# Shaping a nanobody against the putative regulatory protein A2X58_05315

The starting design is a 122-residue nanobody modelled against the bacterial putative regulatory protein A2X58_05315, whose sequence here may represent a single domain.

Target: MLNNIVNIGYGNMVMAAKVVAVLSPDSAPMRRLKDEAKERKMLIDATQGRKTRAIIITDSDHIILSAVQVETLMQRFSSREDE

Starting nanobody: QVQLQESGGGLVQAGGSLRLSCAASGNLSSFKFVGWYRQAPGKEREFVAGILTRRITLYADSVKGRFTISRDNAKNTVYLQMNSLKPEDTAVYYCAVARLFNLEDLGVINYWGQGTQVTVSS

A model of the two together, with the target as the first chain:
């Protein structure tokens, strides 16, 4: 039973098998992506009001905002599956 | 082991169209991302288009509105429809898959295809 869940900040957890991408929030394409997800009611804010540092995309078409940096999240997803 | 094979490249005049195909074989069940990259001579390989989920696709700004990525899961094939081609689209085009995608790090790509040449003449 390998790493099923990952902490994405403030005790919020996501199933690793559901995550497709971890992206930087700092570009216009990402702003549009967030706005579209919000309109679709598929935006989850896990930042606790702090600055968004990463955008997590799930295979269920959700976008999750996290205050954890992209590099840190990639390491958490990768190191728990490291071989 | 996963194998990816591109096809559909060739020579086309500016303004023309091409459709690239990427046939995939092997166990793809854990690869959530599929997409296209390209590499022009003397330049780094760059992202073109990718399917992240059934509703979320990404395109490089340089191809947005001209290129369309799609997939046929029954055939294990991903396509890139390229319209309104320009000389600057000339490159080798690569199919790619990843378990966990990040746009800024090519190292996340788990498997690459062999590439197919697209040449757009003026």
């Amino acid at each position: 039973m390998l790493n099923n869940i990952v902490n994405i900040g403030y005790g919020n957890m996501v199933m690793a098998a559901k995550v497709v991408a971890v992206l930087s929030p700092d570009s216009a394409p990402m702003r549009r992506l967030k706005d579209e997800a919000k309109e679709r009611k598929m935006l989850i804010d896990a930042t606790q009001g702090r600055k968004t540092r990463a955008i997590i995309i799930t295979d269920s078409d959700h976008i999750i905002l996290s205050a954890v940096q992209v590099e840190t999240l990639m390491q958490r997803f990768s190191s728990r599956e490291d071989e | 082991q996963v194998q990816l094979q591109e096809s559909g490249g060739g020579l086309v005049q500016a303004g023309g169209s091409l459709r690239l195909s990427c046939a995939a074989s092997g166990n793809l069940s854990s690869f959530k991302f599929v997409g296209w990259y390209r590499q022009a001579p003397g330049k780094e390989r760059e992202f073109v288009a990718g399917i992240l989920t059934r509703r979320i696709t990404l395109y490089a700004d340089s191809v947005k509105g001209r290129f369309t990525i799609s997939r046929d899961n029954a055939k294990n094939t991903v396509y890139l429809q390229m319209n309104s081609l320009k000389p600057e689209d000339t490159a080798v085009y690569y199919c790619a898959v990843a378990r966990l995608f990040n746009l800024e790090d090519l190292g996340v790509i788990n498997y690459w295809g062999q590439g197919t040449q697209v040449t757009v003449s003026s």

Numbering runs sequentially along each chain, not by an antibody scheme. The nanobody's CDR3 loop lies along a target strand, with Phe101 making backbone hydrogen bonds to target Val20 and Val22. CDR2 gathers around target Asp61, while Lys32 of CDR1 forms a salt bridge with target Asp59.

All structures and effects are computed, not measured, and come from comparing the scores of predicted interfaces. Each round makes replacements in the nanobody and is judged against the parent sequence, the best design so far.

## Leu100 to Val and Phe101 to His

What happens when Leu100, against target Val19, Ala21, Met74 and Phe77, becomes Val, and Phe101, against target Ala21 and Leu23, becomes His?

The pair is predicted to diminish binding sharply and is discarded. No reliable pose emerges. Shortening one side chain and making its neighbour polar probably leaves this hydrophobic surface poorly covered.

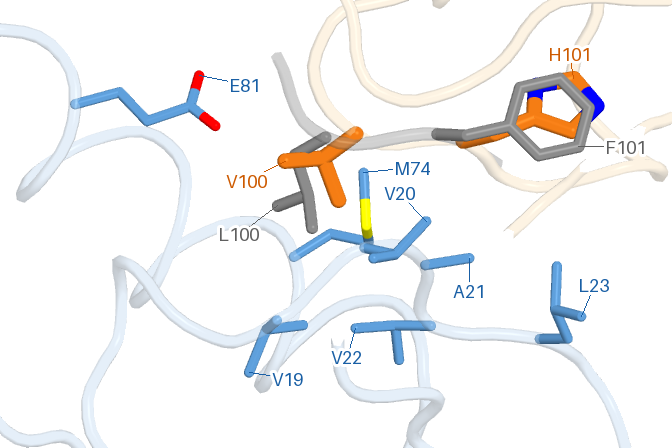
Leu100 to Val and Phe101 to His near target Val19, Ala21, Leu23 and Met74, with old side chains gray, new ones orange and target residues blue. Here and below, any dashes link polar atoms that lie close in one sampled model; a bond that most other predictions lack is treated as absent in the text.

## Ile56 to Thr and Phe101 to Gln

Ile56 nestles among target Leu33, Ile57, Asp61 and Ile63, and Phe101 covers target Ala21 and Leu23. How do Thr and Gln, respectively, fare there?

The result is far inferior by the score, so the parent sequence stands. Thr56 retains only target Leu33. Gln101 keeps the backbone hydrogen bonds but loses the packing, suggesting that strand pairing needs nonpolar contact around it.

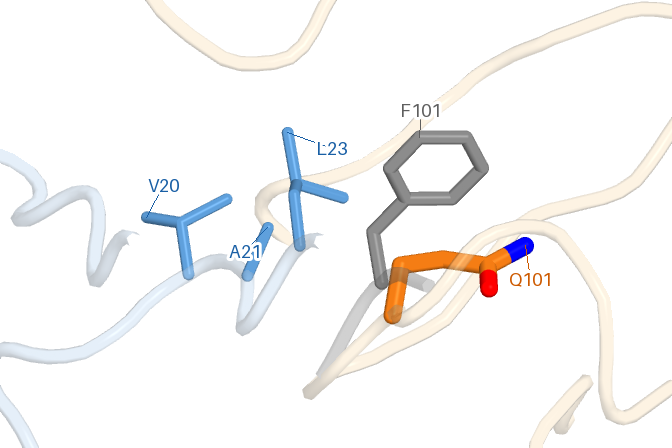
Phe101 to Gln beside target Val20, Ala21 and Leu23.

## Thr53 to Ser and Leu103 to Met

Thr53 hydrogen-bonds to target Asp61, while Leu103 grazes target Leu23. What comes of Ser at 53 and Met at 103?

The predicted effect is positive, and both replacements enter the parent sequence. Ser53 keeps the hydrogen bond and also meets target Asp59, while Met103 brushes target Leu23 and Met30. Leu52 gains target Ile57, though Arg54 loses a salt bridge to target Asp61. A smaller hydroxyl side chain may help CDR2 settle, but either replacement could be responsible.

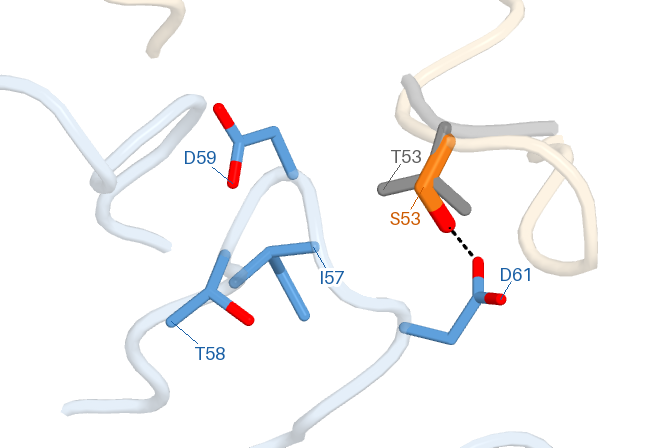
Thr53 to Ser with target Ile57, Thr58, Asp59 and Asp61.

## Arg99 to Gly and Glu104 to Ser

How does the design respond when Arg99, salt-bridged to target Glu81, becomes Gly, and Glu104, just touching target Ser24, becomes Ser?

This round is predicted to be very damaging and is dropped. Gly99 only skims target Val20, Ser104 finds no lasting partner, and the bridge from Lys32 to target Asp59 also disappears. Two lost charge pairs and a looser loop are plausible causes.

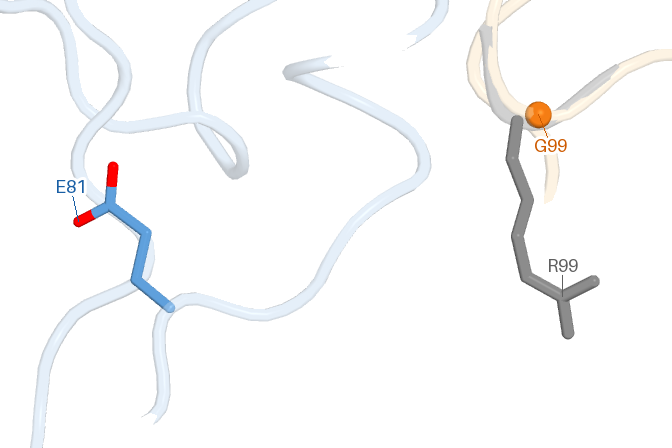
Arg99 to Gly near target Glu81.

## Arg54 to Phe and Arg99 to Met

Arg54 makes a backbone hydrogen bond to target Asp61, and Arg99 pairs with target Glu81. What if they become Phe and Met, respectively?

A strongly negative effect is predicted, leaving the parent sequence unchanged. Both interactions vanish, and the new side chains make only glancing contact. Nonpolar groups seem a poor exchange for positive charges beside these acidic residues.

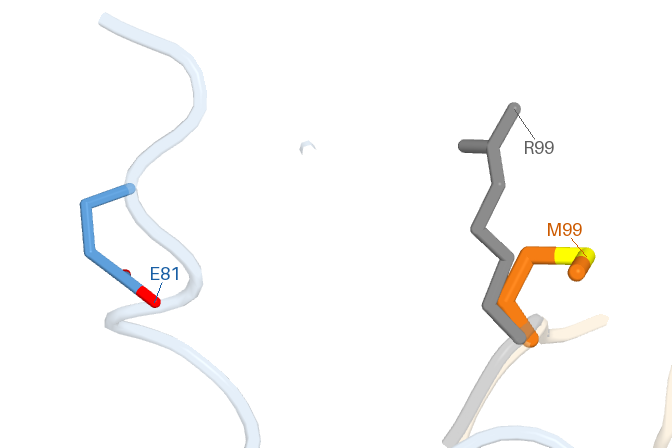
Arg99 to Met near target Glu81.

## Ser53 to Gln and Leu100 to Met

What follows from putting Gln in place of Ser53, between target Asp59 and Asp61, and Met in place of Leu100, against target Val19, Ala21, Met74 and Phe77?

The combination is predicted to be very harmful and is not kept. The model cannot place the nanobody with confidence. Gln may be too long for its site, or Met may fit less snugly than Leu.

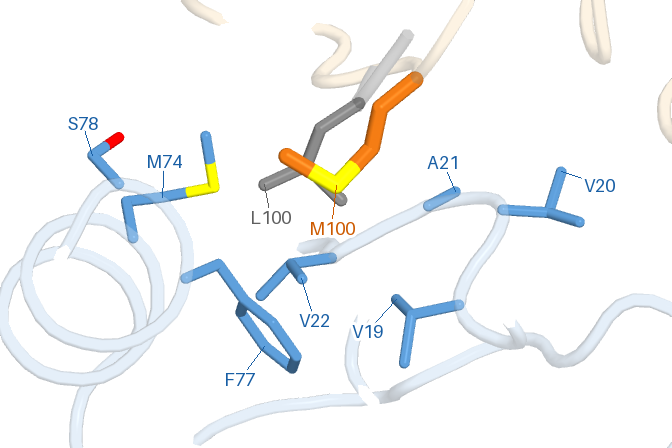
Leu100 to Met among target Val19, Ala21, Met74 and Phe77.

## Phe33 to Leu, Arg55 to Lys and Leu58 to Thr

Phe33 brushes target Val20, Arg55 contacts target Asp61 and the like-charged Arg40, and Leu58 rests on target Met30 and Leu33. How do Leu33, Lys55 and Thr58 serve the nanobody instead?

By the score they are greatly inferior, and the trio is set aside. With no dependable pose, contacts cannot explain why, although Thr58 would offer less nonpolar surface to the target's helix.

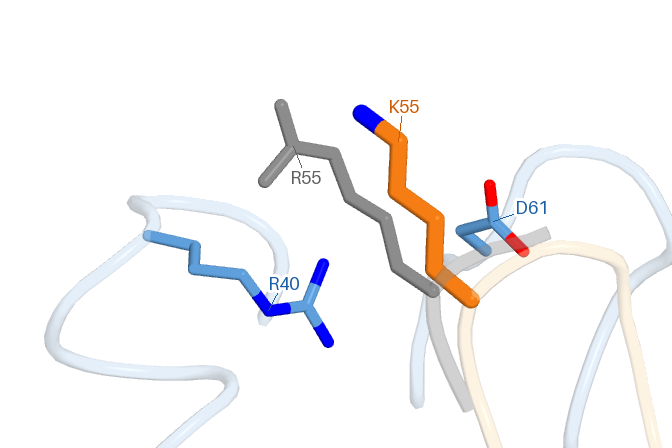
Arg55 to Lys with target Arg40 and Asp61.

## Arg54 to Leu and Leu58 to Phe

What is the effect of Leu for Arg54, whose backbone bonds to target Asp61, together with Phe for Leu58, which lies against target Met30 and Leu33?

Binding is predicted to diminish greatly, so neither carries forward. The pose is uncertain. Losing a positive charge near the aspartate, or crowding the helix with a ring, might unsettle CDR2.

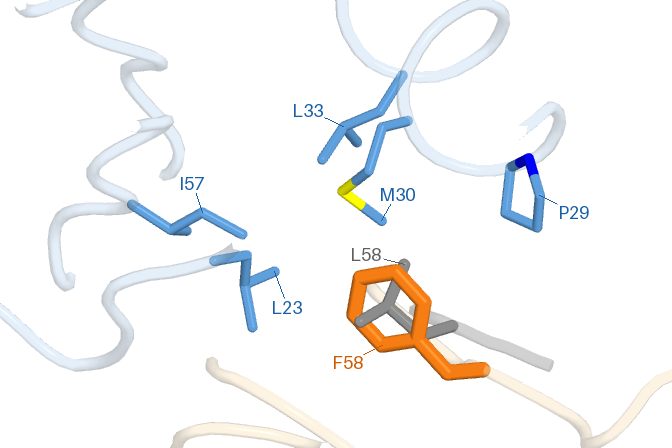
Leu58 to Phe near target Pro29, Met30, Leu33 and Ile57.

## Arg55 to Lys and Glu104 to Asp

Arg55 sits against target Asp61 and Arg40, while Glu104 lightly meets target Ser24. What do Lys55 and Asp104 bring?

They are predicted to boost binding and join the parent sequence. Lys55 holds on to target Asp61 without pressing on Arg40, and Asp104 still grazes target Ser24. Reduced repulsion is a plausible benefit, though not an isolated one. The earlier setback involving Lys55 may therefore stem from its companion replacements.

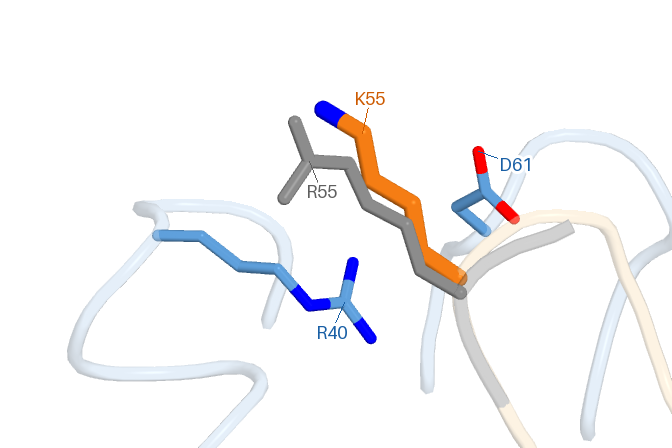
Arg55 to Lys alongside target Arg40 and Asp61.

## Tyr59 to Trp, Phe101 to Trp and Val108 to Thr

Tyr59 skims target Pro29, Phe101 covers target Ala21 and Leu23, and Val108 grazes target Met74. What happens with Trp at both aromatic positions and Thr at 108?

All three are adopted, as the set is predicted to be advantageous. Trp59 leans on target Arg32, while Trp101 and Thr108 preserve their predecessors' contacts. Thr57 gains a backbone hydrogen bond to target Arg32, Met103 reaches target Ser27, and Asp104 hydrogen-bonds to that serine. These gains apparently outweigh lost packing at target Pro29, Met30 and Leu33. An indole ring suits an arginine neighbour, but the credit cannot be divided.

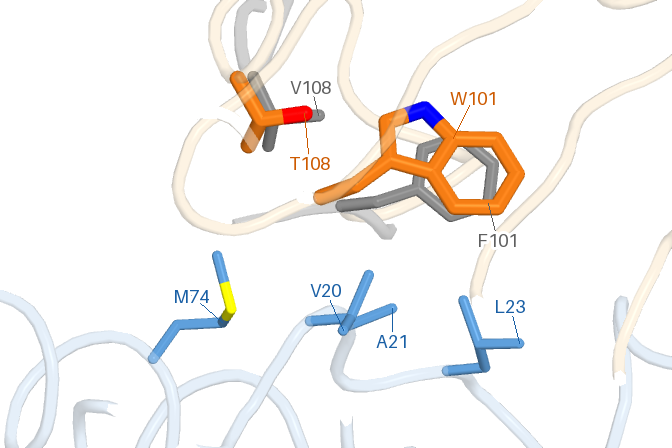
Phe101 to Trp and Val108 to Thr with target Val20, Ala21, Leu23 and Met74.

## Leu58 to Arg and Leu100 to Val

How does the interface take Arg for Leu58, now against target Pro29 and Leu33, and Val for Leu100, against target Val19, Met74 and Phe77?

The predicted effect is heavily negative, and the parent sequence remains. Arg58 makes only faint contact, and Thr57 and Trp59 both release target Arg32, perhaps because of the added positive charge. Val100 keeps its partners and adds target Ala21, so the visible losses lie mainly in CDR2.

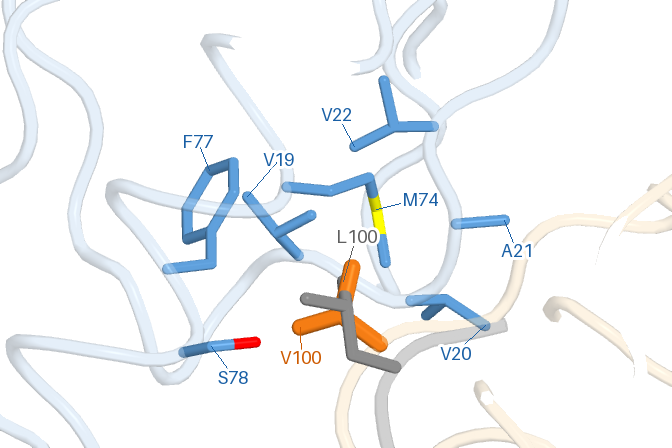
Leu100 to Val among target Val19, Ala21, Met74 and Phe77.

## Phe33 to Met, Asn102 to Ser and Thr108 to Gly

Phe33 grazes target Val20, Asn102 bonds to the backbone of target Val22 and contacts Met74, and Thr108 brushes that methionine. What if they become Met, Ser and Gly, in that order?

The design is much inferior by the score and goes no further. Met33 and Ser102 keep the old contacts, Gly108 loses touch, and Asp104 lets go of target Ser27. These modest changes hardly explain the drop, though glycine may loosen CDR3.

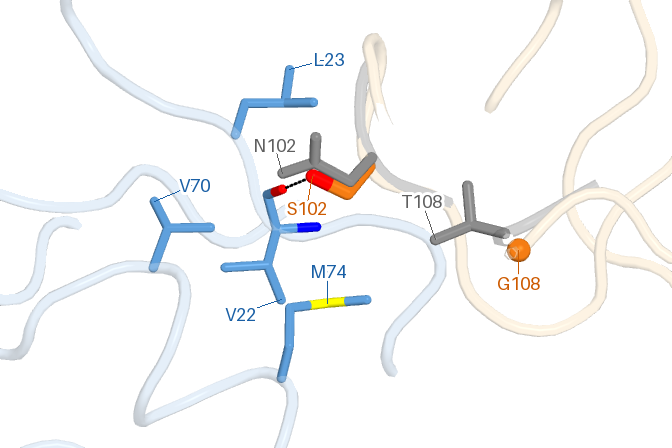
Asn102 to Ser and Thr108 to Gly near target Val22, Leu23, Val70 and Met74.

## Leu52 to Phe and Thr57 to Tyr

What results when Leu52, against target Val20 and Ile57, becomes Phe, and Thr57, backbone-bonded to target Arg32, becomes Tyr?

The replacements are predicted to be highly damaging and are left behind. Phe52 adds target Ala21, but Tyr57 loses the hydrogen bond, and Met103 and Asp104 leave target Ser27. The extra bulk may shift how both loops sit.

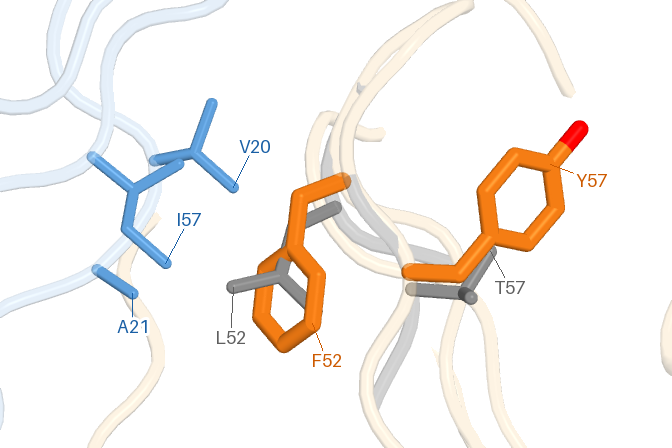
Leu52 to Phe and Thr57 to Tyr with target Val20, Ala21 and Ile57.

## Phe33 to Val, Arg99 to Gln and Asp104 to Asn

Phe33 and Arg99 now both skim target Val20, and Asp104 hydrogen-bonds to target Ser27. How do Val33, Gln99 and Asn104 compare?

They are predicted to be harmful, so the parent sequence is retained. Val33 meets target Val20 more fully while Leu52 loses it, and Gln99 remains peripheral. Asn104 has no stable contact, possibly because an amide accepts the serine's hydrogen bond less well than a carboxylate.

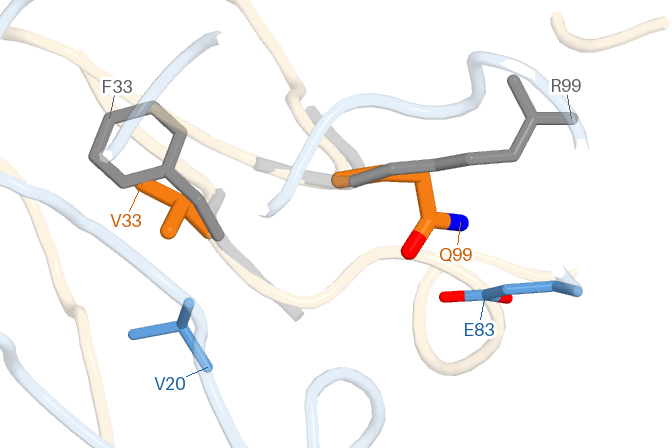
Arg99 to Gln and Phe33 to Val with target Val20 and Glu83.

## Arg99 to Lys and Leu100 to Phe

What changes with Lys for Arg99, at the edge of target Val19 and Val20, and Phe for Leu100, against target Val19, Met74 and Phe77?

The pair is predicted to diminish binding and is not adopted. Lys99 touches as lightly as before. Phe100 adds target Ala21 and Val22, while Ile56 loses target Arg40. The contacts give no clear cause, but touching more residues need not mean fitting better.

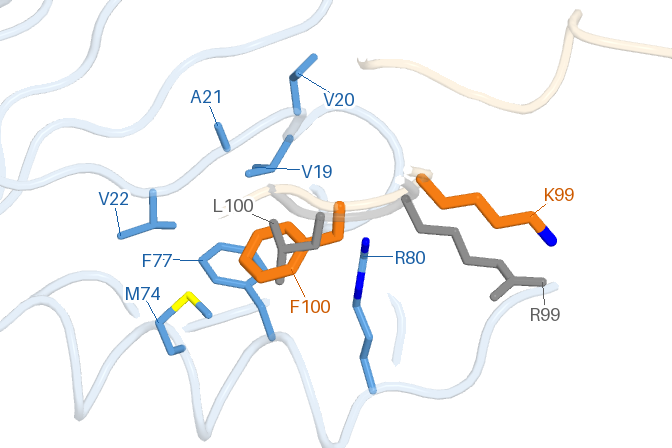
Leu100 to Phe and Arg99 to Lys near target Val19, Ala21, Val22, Met74 and Phe77.

## Ser53 to Thr and Lys55 to Gly

Ser53 and Lys55 both contact and hydrogen-bond to target Asp61. What happens if the first returns to Thr and the second becomes Gly?

A large negative effect is predicted, and both are declined. Gly55 keeps its backbone bond, but Thr53 and Arg54 lose their bonds to target Asp61, and Ile56 leaves target Arg40 and Ile57. Thr53 makes that bond in the starting design, so glycine's flexibility may be what disturbs the turn.

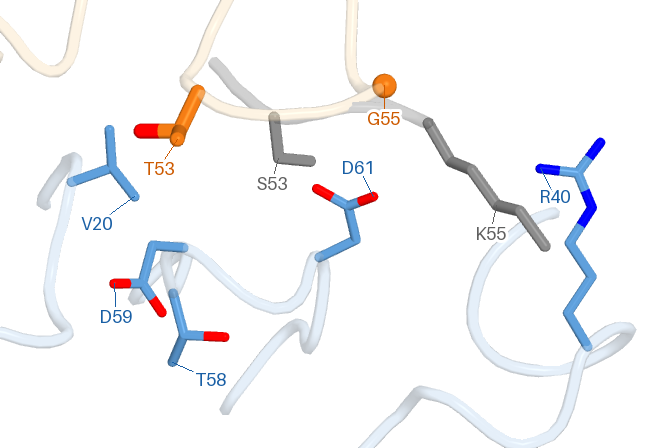
Ser53 to Thr and Lys55 to Gly with target Arg40, Asp59 and Asp61.

## Leu58 to Phe, Leu100 to Phe and Met103 to Gln

Leu58 meets target Pro29 and Leu33, Leu100 meets target Val19, Met74 and Phe77, and Met103 meets target Leu23, Ser27 and Ala28. How does the design fare with both leucines as Phe and the methionine as Gln?

It is far inferior by the score, and the parent sequence stays. Both rings reach additional residues, but Gln103 merely grazes target Leu23. Lys32 loses its bridge to target Asp59, and Lys55 loses its bond to target Asp61 while nearing Arg40. The rings may push these polar anchors out of position.

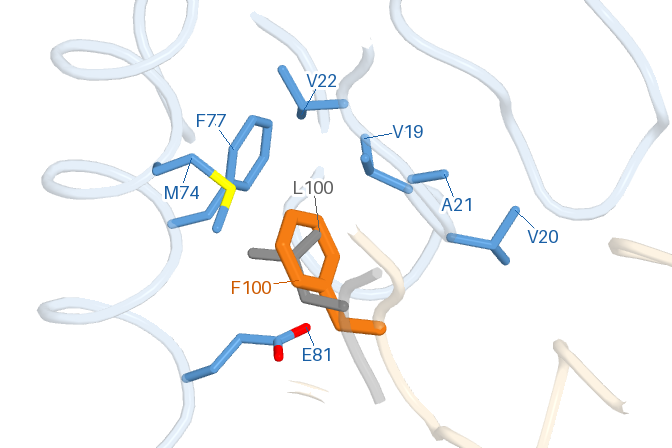
Leu100 to Phe among target Val19, Val20, Ala21, Val22, Met74 and Phe77.

## What this target wants

The best design overall carries Ser53, Lys55, Trp59, Trp101, Met103, Asp104 and Thr108. It is far superior to the start by the score, and its interface is predicted with confidence.

Best nanobody: QVQLQESGGGLVQAGGSLRLSCAASGNLSSFKFVGWYRQAPGKEREFVAGILSRKITLWADSVKGRFTISRDNAKNTVYLQMNSLKPEDTAVYYCAVARLWNMDDLGTINYWGQGTQVTVSS

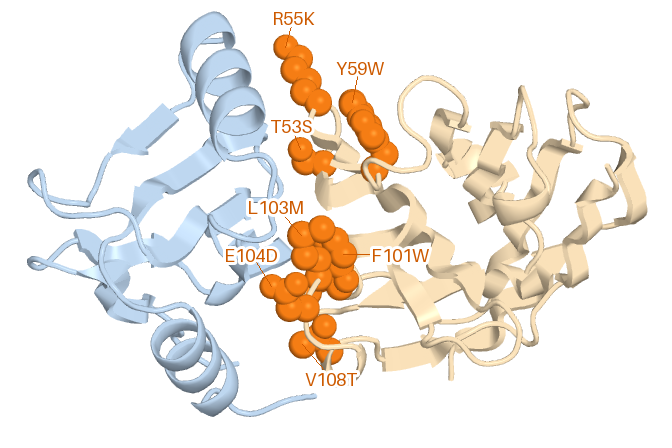
The whole final complex, with the target pale blue, the nanobody pale orange and side chains that differ from the start as orange spheres.

In CDR3, the predictions favor Leu100 against target Val19, Met74 and Phe77, and a large aromatic at 101 covering the backbone pairing with target Val20 and Val22. Asn102 bonds to the same strand, while nonpolar Met103 and acidic Asp104 engage the loop around target Ser27.

Around target Asp59 and Asp61, they favor positive Lys32, Arg54 and Lys55, with a small hydroxyl side chain at 53. Aliphatic Leu52, Ile56 and Leu58 cover the adjoining hydrophobic surface, and Thr57 and Trp59 hold target Arg32.

The predictions disfavor polar residues at 56 and 101, departures from Leu at 58 and 100, nonpolar residues at 54, added bulk at 52 and 57, and new glycines in the binding loops. Because replacements always come in groups, these preferences are inferences from combinations, and real binding remains untested.